Client: A tyrosine in one of the target's loops stands out at this site. The target is an MSMEG_0570 family nitrogen starvation response protein from Gammaproteobacteria, possibly just one domain of it.

Target sequence: MPALNFKVRWPDGSIDVCYSPSTVLHEYLKETQCYSVSEFLTRARSALNEASARVERKYGYQCSSAMDQLGRINMKAAKFNQDDDGRVEIISITP

Starting minibinder: NFERRLERRLEDWVDDVRRRHRDLPDEDLDELREFLTHEFAHQFRKDIRKLDDDDYRSYRRIFNRLMDEIERTFYNAVRQLRRNKND

Consultant: That is the target's Tyr61, surrounded at the start by binder residues Asp16, Arg20, His21, Leu32, Phe35 and Leu36. Nearby on the target lie Tyr59 and a polar stretch with Ser64, Ser65 and Asp68. All structures and binding effects here are computed from models, not measured.

Client: Does F35V favour or disfavour binding in the model?

Consultant: It is predicted to disfavour binding. Phe35, in the binder's second helix, rests against the target's Val55, Tyr61 and Cys63. Valine only grazes Tyr19, Pro21 and Val55, so it seems too small for this space.

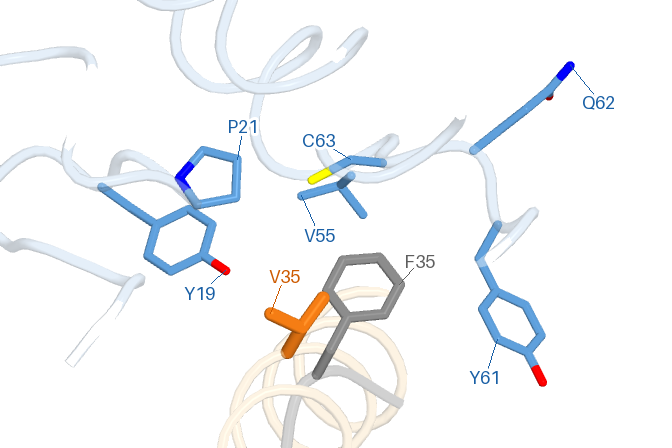
F35V near target Val55, Tyr61 and Cys63, with the old side chain gray, the new one orange and target residues blue. Here and below, any dashes link polar atoms that lie close in one sampled model; some don't hold up in repeat predictions, and the text doesn't count them.

Client: Should I expect E39R to boost binding?

Consultant: No, expect a decline. Glu39, on the same helix, touches the target's Cys63 and hydrogen-bonds to the side chains and backbones of Ser64 and Ser65. Arginine bonds only to Ser64, and the pose shifts. Being mainly a hydrogen-bond donor, it probably cannot replace a carboxylate here.

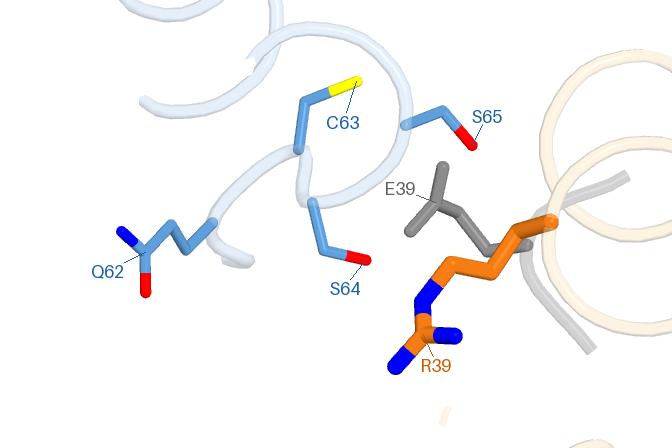
E39R beside target Cys63, Ser64 and Ser65.

Client: Is L32V harmful or helpful to the complex?

Consultant: Harmful, by prediction. Leu32, also in the second helix, spans the target's Tyr59 and Tyr61. The shorter valine reaches only Tyr59, and the binder's Asp16 and His21 stop packing against Tyr61 too.

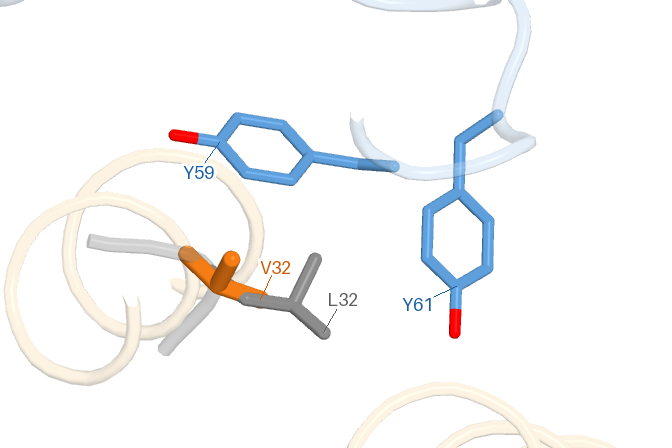
L32V with target Tyr59 and Tyr61.

Client: Comment on how K85R affects predicted binding.

Consultant: It favours binding in the model and enters the working design. Neither side chain at this spot in the third helix holds a target contact. Elsewhere, binder His21 gains a hydrogen bond to Tyr61, and binder His42 and Gln43 engage Ser64, so any benefit looks indirect.

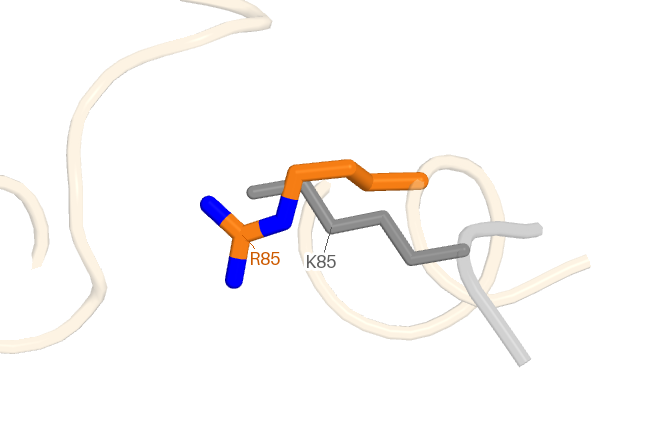
K85R, with the old binder laid onto the new pose and no target residue close enough to draw.

Client: Should I expect a boost from E39M?

Consultant: No, expect a steep decline. The model finds no reliable placement for the binder. Methionine lacks the oxygens that bond to the target's two serines, a likely cause.

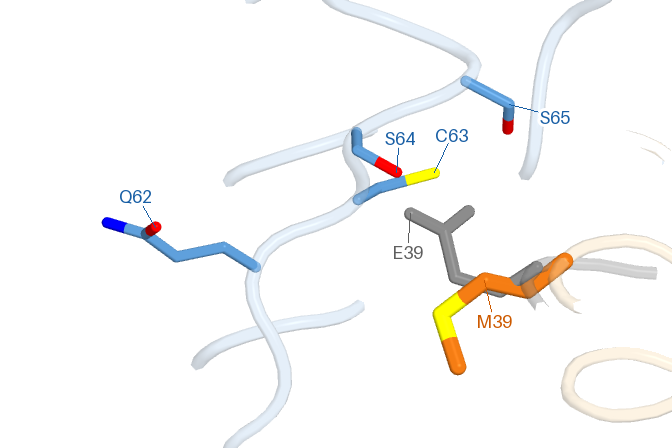
E39M near target Cys63, Ser64 and Ser65.

Client: With K85R in place, is E39R harmful or helpful?

Consultant: It is again predicted to be harmful. The pose moves, and arginine trades the serine bonds for packing against the target's Tyr61 and a bond to the Gln62 backbone. These apparently do not compensate.

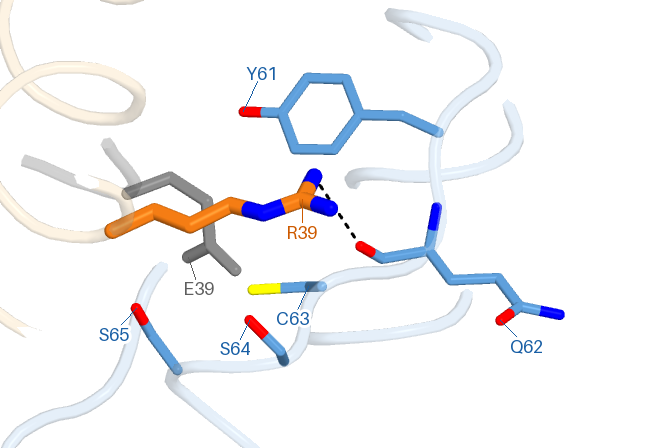
E39R among target Tyr61, Gln62, Ser64 and Ser65.

Client: Which way does F35I move predicted binding?

Consultant: It disfavours binding in the model. Isoleucine keeps the target's Val55 but loses Tyr61 and Cys63. Together with valine, this suggests that hydrophobicity is not enough without the ring's reach.

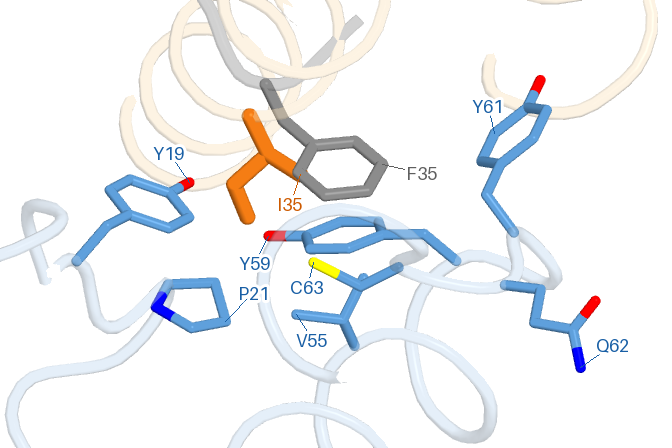
F35I near target Val55, Tyr61 and Cys63.

Client: Is L32T likely to boost binding?

Consultant: No, a large decline is predicted, and the binder has no trustworthy pose. Threonine is as short as valine and adds a hydroxyl, which plausibly suits the target's two tyrosine rings even less.

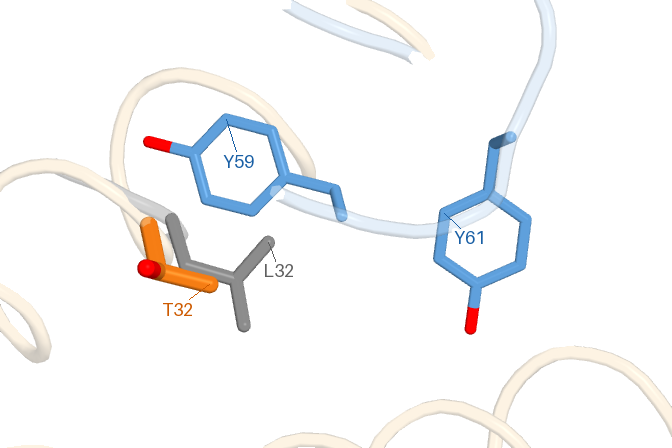
L32T beside target Tyr59 and Tyr61.

Client: Is D12R harmful or helpful?

Consultant: Helpful, according to the prediction, so it joins K85R in the working design. This first-helix position has no lasting target contact before or after. Binder Asp16 even loses its packing against Tyr61, and binder Gln43 its bond to Ser64, so contacts do not explain the gain.

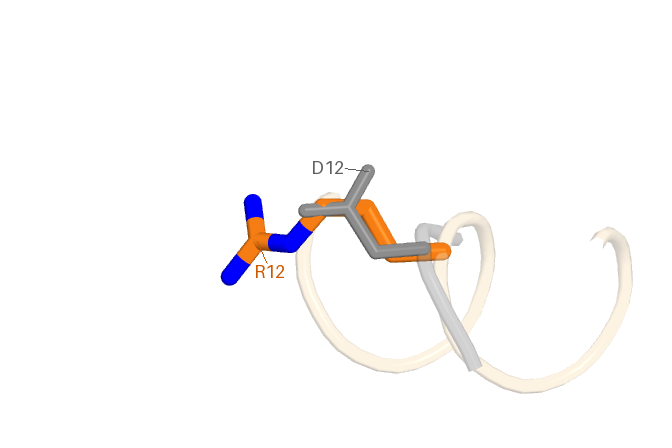
D12R, with no target residue near enough to show.

Client: Does the model favour or disfavour H21I?

Consultant: It disfavours it. His21, in the loop after the binder's first helix, lies against the target's Tyr59 and Tyr61, bonding to the Tyr59 backbone and to Tyr61. Isoleucine keeps none of this. Binder Arg20 takes over the backbone bond, but that seems insufficient.

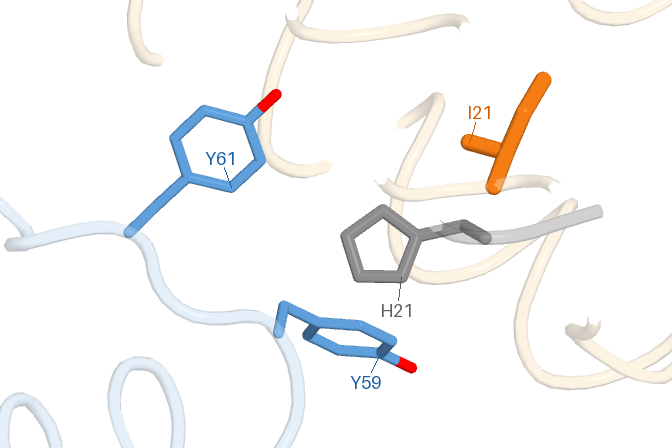
H21I with target Tyr59 and Tyr61.

Client: Should I expect R20E/F35N to boost binding?

Consultant: No, expect a sharp fall, with no dependable pose. Arg20, in the first helix, had leaned on the target's Tyr61. Its charge is reversed, while a small polar group replaces Phe35. Losing the ring fits the earlier swaps, but this design cannot divide the blame.

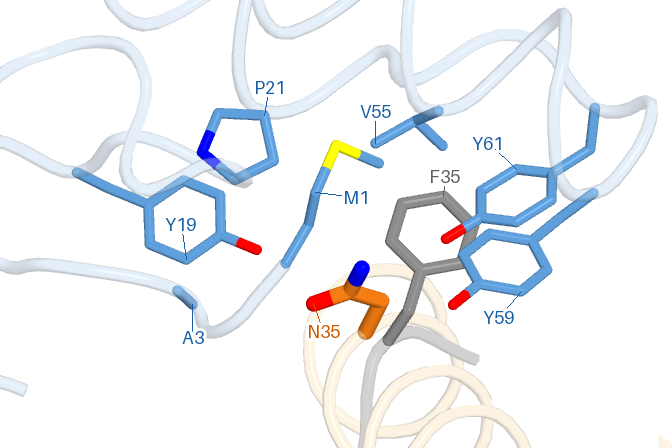
F35N near target Val55, Tyr59 and Tyr61.

Client: Is H21Y harmful or helpful?

Consultant: Very harmful, the model predicts. Tyrosine preserves the contacts with the target's Tyr59 but loses Tyr61, and binder Glu39 and His42 no longer pack against Ser64. Both replacements for histidine give up Tyr61, though that does not explain why this one fares worse.

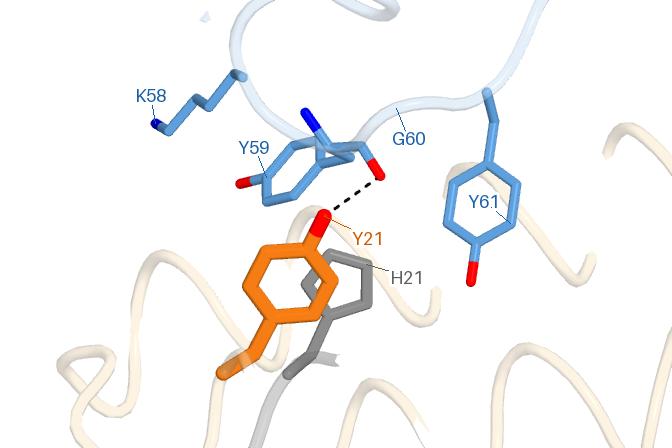
H21Y beside target Tyr59, Gly60 and Tyr61.

Client: Comment on the predicted effect of D16T.

Consultant: It strongly disfavours binding in the model. Asp16, in the first helix, hydrogen-bonds to the target's Tyr61, whereas threonine hardly reaches it. Binder Arg20 also leaves that ring. A carboxylate is probably the better partner for the tyrosine hydroxyl.

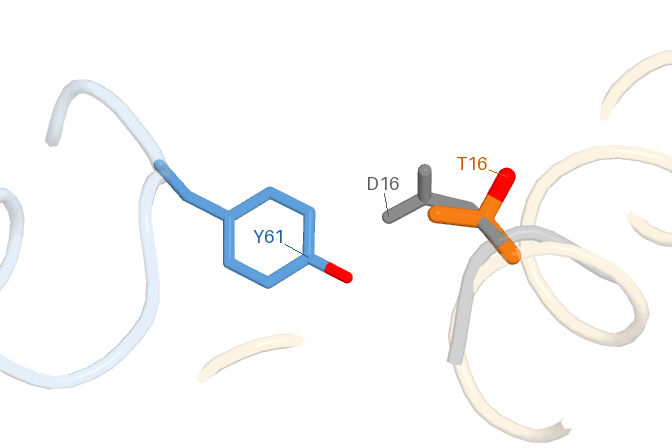
D16T and target Tyr61.

Client: Should I expect a gain from L36V?

Consultant: No, expect a large drop. Leu36, in the second helix, presses on the target's Tyr61, and valine makes no stable contact. As at position 32, leucine's extra length seems to matter.

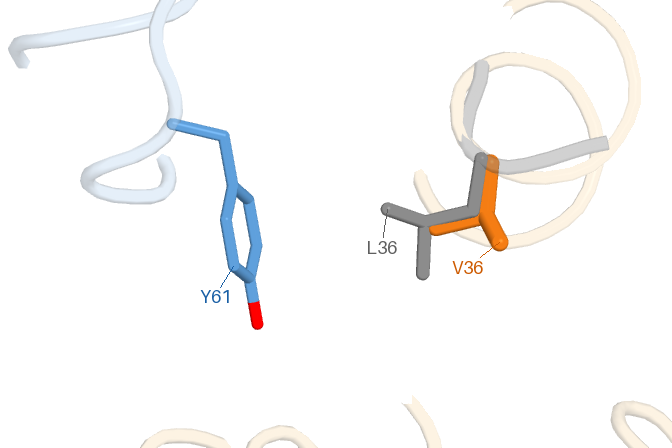
L36V facing target Tyr61.

Client: Is E39Q harmful or helpful?

Consultant: It is predicted to be very harmful. Glutamine still touches the target's Cys63 and bonds to both serines, but loses the Ser64 backbone bond and its packing against that residue. With arginine and methionine also faring poorly, I infer that the site prefers a charged group with two accepting oxygens.

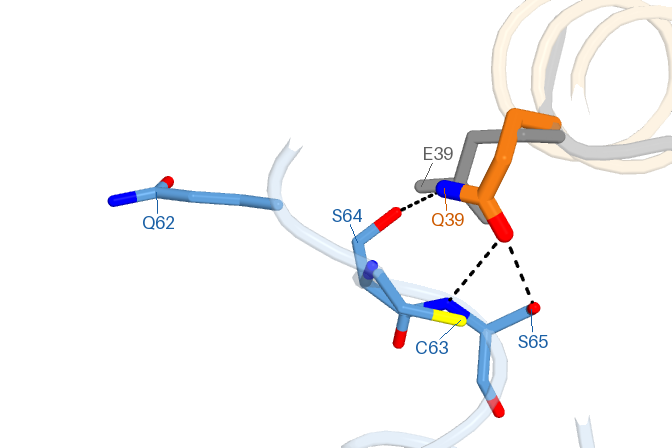
E39Q next to target Cys63, Ser64 and Ser65.

Client: Does D16N/R20K favour or disfavour predicted binding?

Consultant: It heavily disfavours it in the model. Asparagine touches the target's Tyr61 without aspartate's hydrogen bond, lysine loses arginine's contact, and binder His21 drops its bond to Tyr61. Both swaps look conservative, and neither can be singled out.

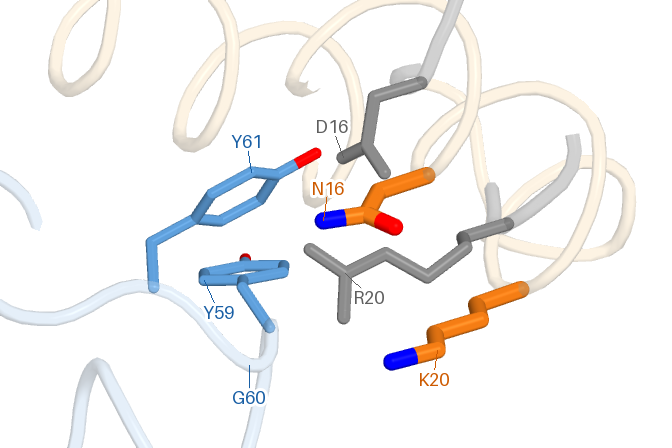
D16N/R20K near target Tyr59, Gly60 and Tyr61.

Client: Should I expect L24I/K50R to boost binding?

Consultant: Yes, a boost is predicted, and both enter the working design. Both sit in binder loops. Isoleucine gives up leucine's contact with the target's Tyr59, and position 50 has no steady contact either way. The pose shifts: binder Phe35 gains Tyr59 and Glu39 gains Tyr61, while Asp16 and Arg20 let go of Tyr61. That rearrangement may explain the gain, but neither swap is isolated.

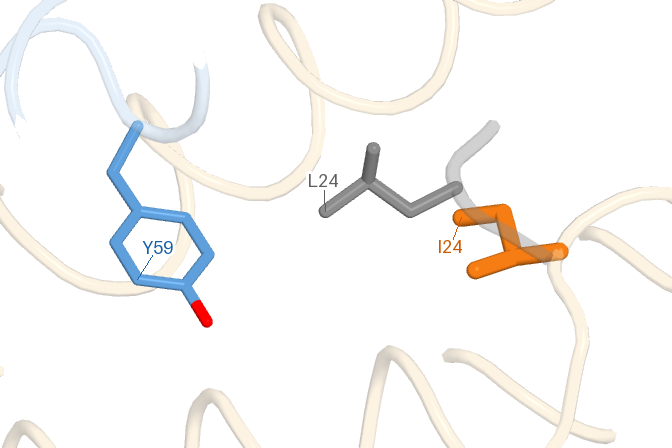
L24I beside target Tyr59.

Client: Which design comes out best overall?

Consultant: The one with D12R/L24I/K50R/K85R. Its predicted binding is far better than the start's, and its interface is modelled with confidence, although none of the four new side chains holds a target contact.

Final sequence: NFERRLERRLERWVDDVRRRHRDIPDEDLDELREFLTHEFAHQFRKDIRRLDDDDYRSYRRIFNRLMDEIERTFYNAVRQLRRNRND

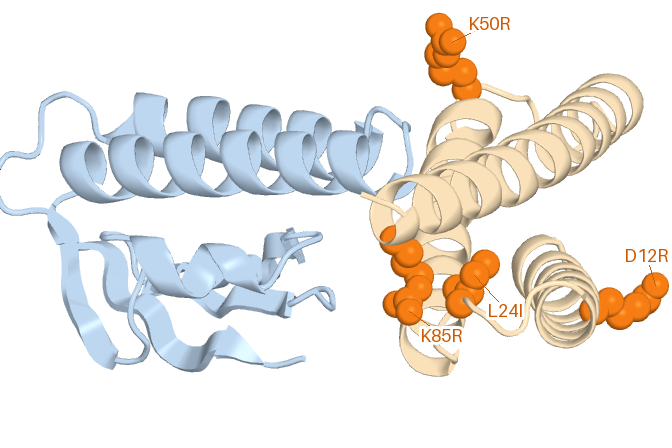
The final complex, with the target pale blue, the binder pale orange and side chains that differ from the start as orange spheres.

Client: So what does this target want from a binder?

Consultant: The predictions favour a second helix with three main features. Phe35 supplies a large ring against the target's Pro21, Val55, Tyr59, Tyr61 and Cys63. Glu39 offers a carboxylate to Tyr61, Ser64 and Ser65. Leu32 provides a long nonpolar side chain against Tyr59.

Around them, binder Asp28 and Glu31 form salt bridges with the target's Lys58, and binder His42 and Lys46 engage Asp68. In the final pose, the third helix also covers the target's Arg57, Lys58, Tyr59 and Tyr61. These supporting contacts are not tested by swaps.

The earlier pose also favours Asp16, His21 and Leu36 around the target's Tyr61, though none is a steady contact in the final one. The predictions argue against shortening the leucines at 32 and 36, putting a smaller side chain at 35, or removing the negative charge at 39, even with glutamine.